# Substitutions in a nanobody against a DUF3244 domain

An arginine sits between two glutamates, with tyrosines close by, on a β-sheet of a DUF3244 domain-containing protein from Bacteroidaceae. This patch of charged and aromatic side chains formed part of the site for a 122-residue nanobody.

Target sequence: MKKVFLSIVLIFSMALTVKAEREGVFMRYYKYSDTETNNEVNRSLICIPVYVFYNSETRTVDIISEDESLNGEVYLYNFTGDIEGYSSSINTSFNILLDGCHIIRIEGDGWYAEGEIEV

Starting nanobody: QVQLQESGGGSVQAGGSLKLSCAASGRTSSIDAMGWFRQAPGQDREFVATIGWDGRTNYADSVKGRFTISRDNAKNTGYLQMNSLKPEDTAVYYCAAFEYSRSTGILIARYWGQGTQVTVSS

A model of the two together, with the target as the first chain:
Amino acid sequence: MKKVFLSIVLIFSMALTVKAEREGVFMRYYKYSDTETNNEVNRSLICIPVYVFYNSETRTVDIISEDESLNGEVYLYNFTGDIEGYSSSINTSFNILLDGCHIIRIEGDGWYAEGEIEV
Amino acid sequence: QVQLQESGGGSVQAGGSLKLSCAASGRTSSIDAMGWFRQAPGQDREFVATIGWDGRTNYADSVKGRFTISRDNAKNTGYLQMNSLKPEDTAVYYCAAFEYSRSTGILIARYWGQGTQVTVSS
């Protein structure tokens, strides 16, 4: 009985450790106005098949597009407002170097998205 | 609308220096920062440096200590001094002009130059 109980507790603890994986980052998606090139006035929610994941154990951010025809850029900003990561491709990954709040900004064609990651 | 024109690219031997210029014209009062990116053949475009209106700079780790970004606000021109050049610095260098996003206050590259070739031979 005691040996079985200890084995169950160890297995449960190991299972919890293994489940510490990446999680979805909440992203807000926006559409630029057709009549304005430098203005972010359209704040409607839109469905763009681009997803962001963060793994706190590896400090890795993954940006994944399900639509290979989408073009865009991805920015990772650190807590000081500086660029910590950049990609000219939507499908990309970053290693987070600094602690603190980070912003993921995705610039698409006619749309953009933003999300926050607390590190 | 802002137009950017790079100049100063060319060929040098490893260990040499080049200075790039980026002249901005048009509605330049909207520019909050200027910066440089580069793209080597077969590679993704990468960030090199930014300089804000207040003179605050940020550099990619690969160029810290070798590259210096500066600007002359009276001429609406940014500069990238590149010292101790390596063959790995060979790329097309793009100037960018940044504006603050109204929603979050982060800098976003809105305007791009056509690029200037930098070639560093061993």

All structures and effects described here were computed, and none was checked by experiment. Numbering runs sequentially along each chain and follows no antibody scheme. Each round modified the best design so far, called the reference, and was compared with it.

## Round 1: Ser101Thr

Ser101Thr, in CDR3, left predicted affinity about the same. Serine hydrogen-bonded to target Arg105, whereas threonine only grazed it. Binder Ile108 gained packing against target Tyr75 and Tyr77, which may have compensated. Serine was retained.

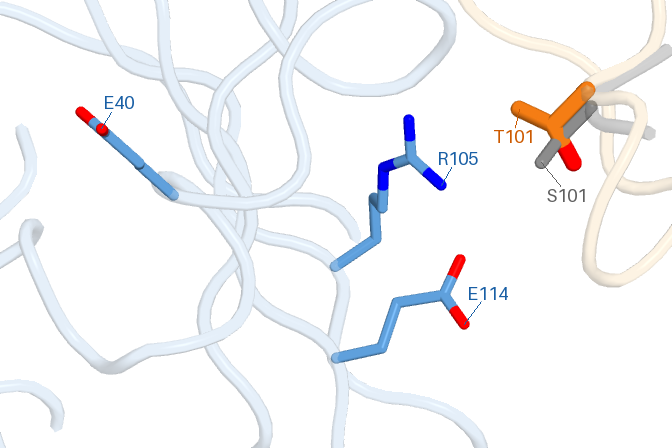
Ser101Thr, with the old side chain in gray, the new one in orange, and target Glu40, Arg105 and Glu114 in blue. In every panel, a dashed line is a polar contact in that particular model; only those that persist from model to model count as bonds in the text.

## Round 2: Tyr111Thr

The predicted effect of Tyr111Thr was neutral, and the reference stood. Neither residue at this CDR3 position made steady contact with the target.

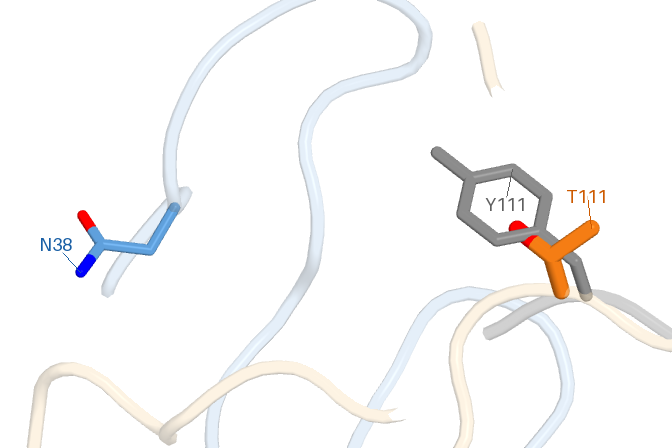
Tyr111Thr, with target Asn38.

## Round 3: Ser101Asn/Ser103Ile

Ser101Asn/Ser103Ile was expected to reduce affinity and was discarded. In CDR3, position 101 lost its hydrogen bond to target Arg105, and position 103 lost light contacts with target Arg105, Tyr112 and Glu114. Binder Thr104 also stopped bonding to Glu114. Small hydroxyl side chains may suit this polar patch, although neither substitution was tested alone.

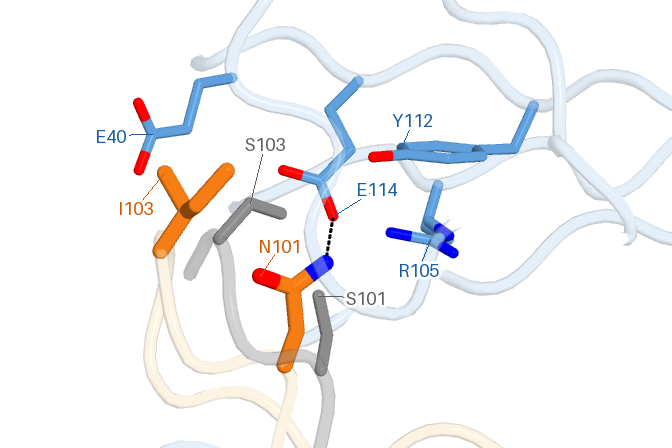
Ser101Asn/Ser103Ile, with target Arg105, Tyr112 and Glu114.

## Round 4: Phe98Thr/Tyr100Arg

With Phe98Thr/Tyr100Arg, predicted affinity was far lower, so both CDR3 aromatics stayed. Phe98 had only brushed target Ile83, and Tyr100 had no steady partner, yet the variant could not be placed reliably on the target. These sparse contacts do not explain the loss; the rings may have supported the loop's shape.

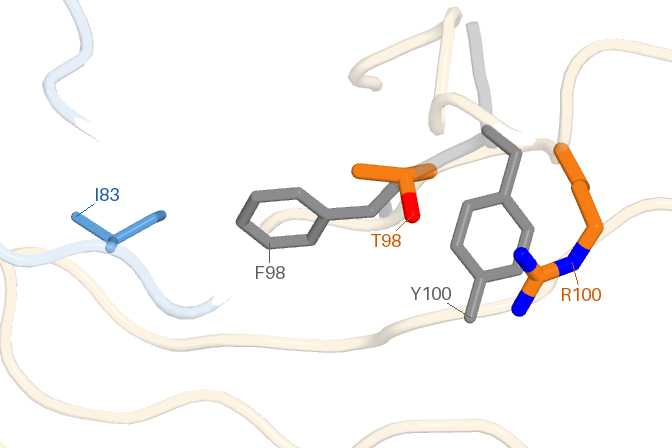
Phe98Thr/Tyr100Arg overlaid on the reference pose, with target Ile83.

## Round 5: Tyr111Phe

Tyr111Phe made no appreciable difference to predicted affinity and was not adopted. Phenylalanine, like tyrosine and threonine, found no lasting target contact, suggesting that this side chain mattered little to the interface.

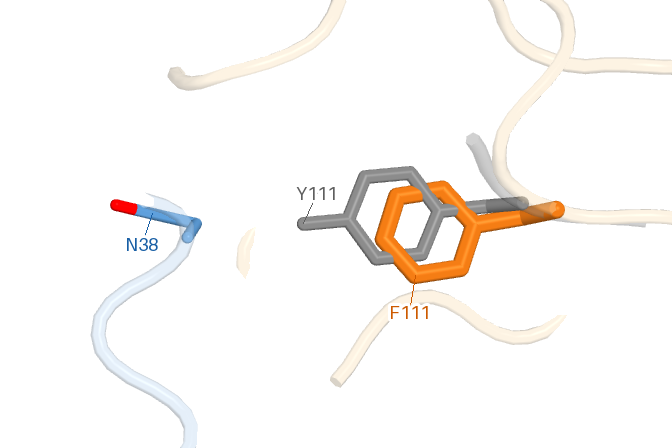
Tyr111Phe, with target Asn38.

## Round 6: Asn58Asp/Arg110Ser

The predicted effect of Asn58Asp/Arg110Ser was strongly negative, and the pair was rejected. Asn58, in CDR2, had packed against target Asp82 and hydrogen-bonded to the backbone of Ile83. Arg110, in CDR3, had formed a salt bridge with target Glu107 and a hydrogen bond with Tyr32. The variant had no dependable binding geometry. Placing a carboxylate beside Asp82 and removing the salt bridge were both plausible causes.

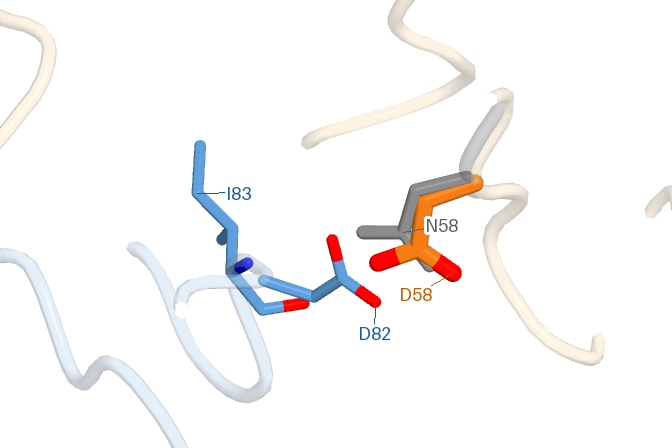
Asn58Asp overlaid on the reference pose, with target Asp82 and Ile83.

## Round 7: Arg56His/Asn58Met

Arg56His/Asn58Met, in CDR2, was expected to reduce affinity greatly and was dropped. Arg56 had made a salt bridge with target Asp82 and a hydrogen bond to the Thr80 backbone; histidine offered only a hydrogen bond to Asp82. Methionine still rested against Asp82 but, lacking a side-chain donor, lost the bond to the target's Ile83 backbone. Either loss could have loosened the hold on this target loop.

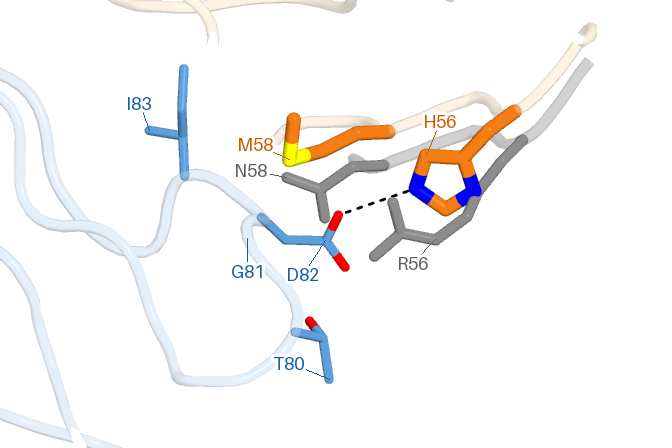
Arg56His/Asn58Met, with target Thr80, Gly81, Asp82 and Ile83.

## Round 8: Arg102Lys

Predicted affinity was essentially unchanged by Arg102Lys, so arginine remained. This CDR3 residue had made only marginal contact with target Glu40, and lysine had no regular partner. There was apparently little to lose.

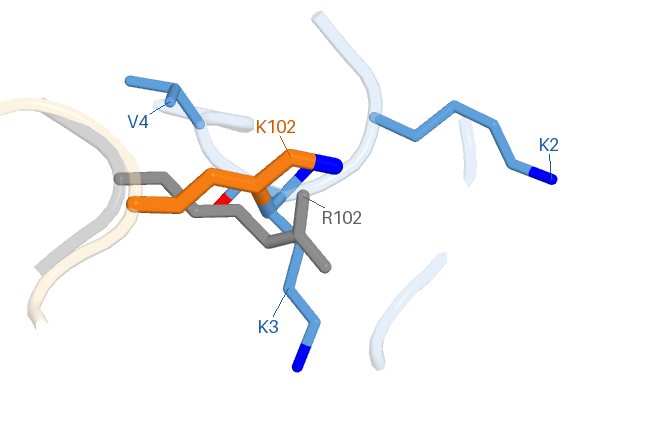
Arg102Lys, with target Lys2, Lys3 and Val4.

## Round 9: Asn58Arg/Leu107Tyr

Asn58Arg/Leu107Tyr lowered predicted affinity and was set aside. Arginine kept the bond to the target's Ile83 backbone but lost the packing against Asp82. In CDR3, tyrosine preserved the main-chain hydrogen bond to target Tyr77. Elsewhere, binder Ser101, Thr104 and Arg110 lost hydrogen bonds to target Arg105, Glu114 and Tyr32, respectively, suggesting that one or both larger residues had shifted CDR3.

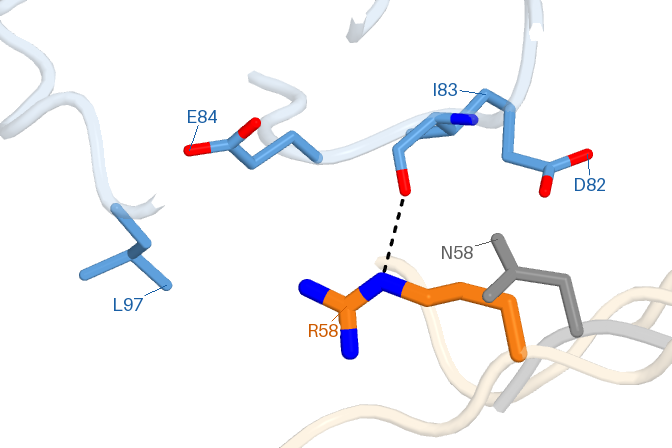
Asn58Arg, with target Asp82, Ile83, Glu84 and Leu97.

## Round 10: Ile106Val

Ile106Val, in CDR3, was expected to enhance affinity, and the variant became the reference. Isoleucine had packed against target Tyr77, Ile103 and Arg105; valine kept the first two. Binder Ser103 gained a hydrogen bond to Arg105, and binder Ile108 gained packing against target Tyr75. The benefit may therefore have come from neighboring residues settling into better positions.

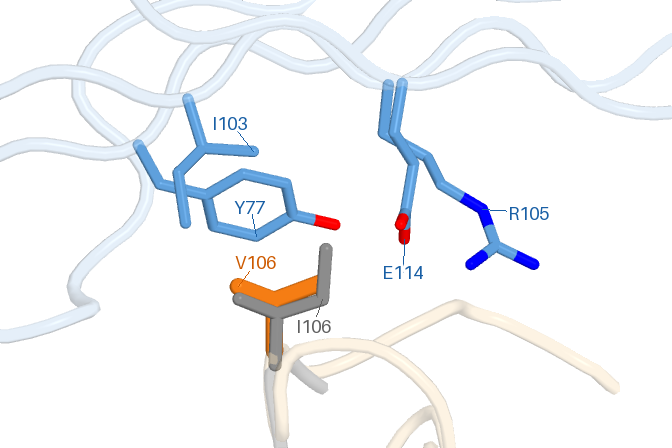
Ile106Val, with target Tyr77, Ile103, Arg105 and Glu114.

## Round 11: Arg110Ile

Predicted affinity fell sharply with Arg110Ile, which was rejected. Isoleucine could replace neither the salt bridge to target Glu107 nor the hydrogen bond to Tyr32, and no convincing complex emerged. This single substitution suggested that the binder arginine's polar contacts outweighed any repulsion from nearby target Arg105.

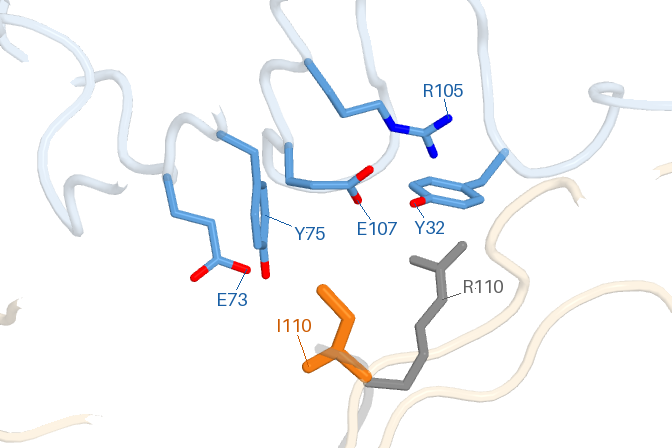
Arg110Ile overlaid on the reference pose, with target Tyr32, Arg105 and Glu107.

## Round 12: Ser103Tyr/Leu107Val

Ser103Tyr/Leu107Val had a large negative predicted effect and was not kept. Binder Ser103 had hydrogen-bonded to target Arg105 and Glu114, and the Leu107 backbone to target Tyr77. The variant's placement was uncertain. Tyrosine may have crowded the polar patch, or β-branched valine may have distorted the backbone.

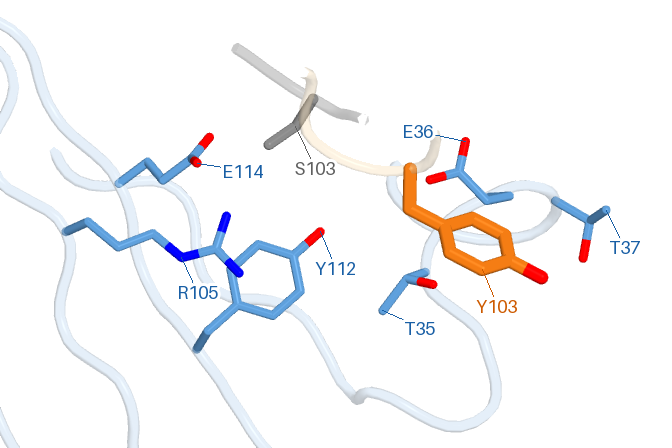
Ser103Tyr overlaid on the reference pose, with target Arg105, Tyr112 and Glu114.

## Round 13: Val106Leu

With Val106Leu, predicted affinity held level, and valine stayed. Leucine kept the packing against target Tyr77 and Ile103 and also reached Gly81, while binder Arg45 lost its salt bridge to target Glu73. Gain and loss may have cancelled.

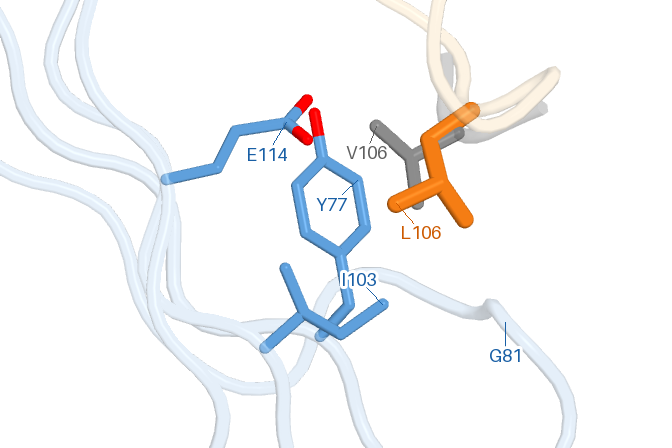
Val106Leu, with target Tyr77, Gly81, Ile103 and Glu114.

## Round 14: Arg102Tyr/Val106Ile

The predicted effect of Arg102Tyr/Val106Ile was negative, leaving the reference in place. Arg102 had only skimmed target Glu36, and tyrosine made no stable contact. Isoleucine again touched target Arg105, while binder Ser103 lost its bond to that residue. This mirrored round 10 and pointed to isoleucine, though tyrosine may have contributed.

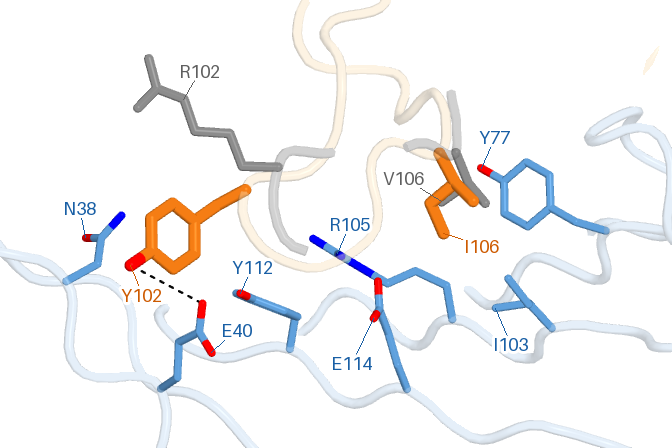
Arg102Tyr/Val106Ile, with target Glu40, Tyr77, Ile103 and Arg105.

## Round 15: Asn58Val/Ala109Ser

Asn58Val/Ala109Ser gave much lower predicted affinity and was discarded. Valine lacked the amide through which Asn58 had bonded to the target's Ile83 backbone. Ala109, in CDR3, had used its main chain to bond to target Tyr75, as serine could in principle also do. Position 58 was thus the likelier cause, but without a trustworthy model of the complex this remained a guess.

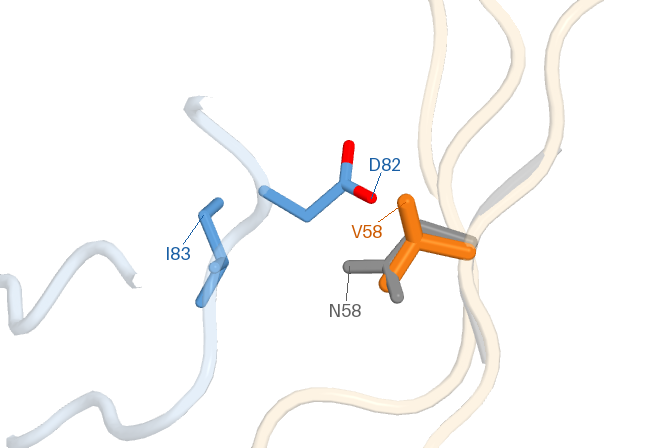
Asn58Val overlaid on the reference pose, with target Asp82 and Ile83.

## Round 16: Phe98Leu/Val106Arg

With Phe98Leu/Val106Arg, predicted affinity was higher, and both substitutions entered the reference. Arginine kept valine's packing against target Tyr77 and Ile103, extended it to Arg105 and Glu114, and formed a salt bridge with Glu114. Leucine only brushed target Ile83, against which Phe98 had packed in the preceding reference.

The framework also adjusted. Binder Asp44 exchanged hydrogen bonds to target Ser87 and Ser88 for one to Ser89, binder Arg45 gained a main-chain bond with Ser88, and binder Asp61 met target Leu97. Arginine's nonpolar stem and charged tip offered a plausible explanation for the gain, but its share could not be separated from leucine's.

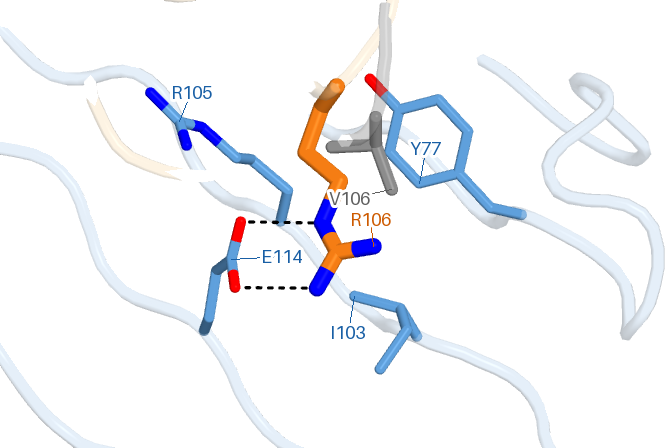
Val106Arg, with target Tyr77, Ile103, Arg105 and Glu114.

## Round 17: Ile108Asn

Ile108Asn, in CDR3, was expected to reduce affinity and was not adopted. Isoleucine had packed against target Tyr75, Arg105 and Glu107. Asparagine kept only the Tyr75 packing and added hydrogen bonds to target Tyr77 and Glu107. Binder Ser103 lost its bond to Arg105 and its packing against target Tyr112, and binder Thr104 lost its bond to target Glu114. The new polar contacts apparently did not repay these losses.

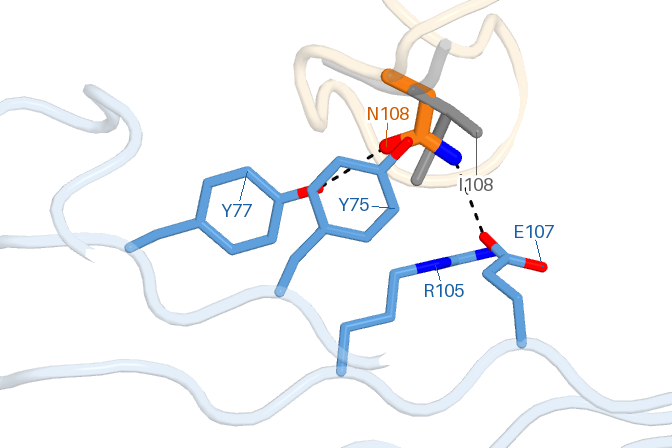
Ile108Asn, with target Tyr75, Tyr77, Arg105 and Glu107.

## The resulting design: Phe98Leu/Ile106Arg

The best design came from round 16, and its predicted affinity was far higher than that of the starting nanobody. It carried Phe98Leu and Ile106Arg, the latter reached by way of valine, and its interface was modelled with confidence.

Final sequence: QVQLQESGGGSVQAGGSLKLSCAASGRTSSIDAMGWFRQAPGQDREFVATIGWDGRTNYADSVKGRFTISRDNAKNTGYLQMNSLKPEDTAVYYCAALEYSRSTGRLIARYWGQGTQVTVSS

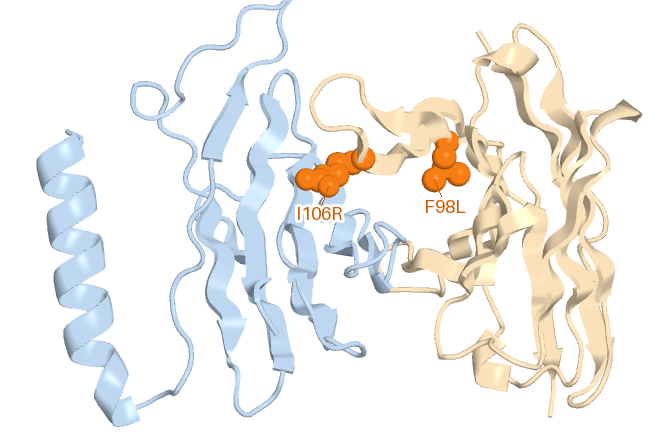
The final complex, with the target in pale blue, the binder in pale orange, and the Phe98Leu/Ile106Arg side chains as orange spheres.

## What the predictions favor

Against the target's sheet, the predictions favored a CDR3 that combined packing with complementary charge. Binder Arg110, paired with target Glu107, had the clearest individual support. Position 106 needed to cover target Tyr77 and Ile103: valine and leucine served about equally, isoleucine less well, and arginine, which also reached Glu114, did best in the company of binder Leu98. The favored loop also had hydrophobic Ile108, small hydroxyl residues at 103 and 104, and main-chain bonds from 107 and 109 to target Tyr77 and Tyr75.

In CDR2, the preferred residues were Arg56, opposite target Asp82, and Asn58, whose compact amide met the target's Ile83 backbone. In the framework, which was never varied, Phe37, Arg45 and Trp112 lay against target Tyr86, and Phe47 against Ile83.

The predictions argued against removing the charge at binder position 110 or putting a polar amide at 108. Less directly, paired substitutions cautioned against bulk at 103, replacing Asn58, and losing the aromatics at 98 and 100 together. Position 111 tolerated both replacements tried, and 102 tolerated lysine, but neither offered a predicted gain.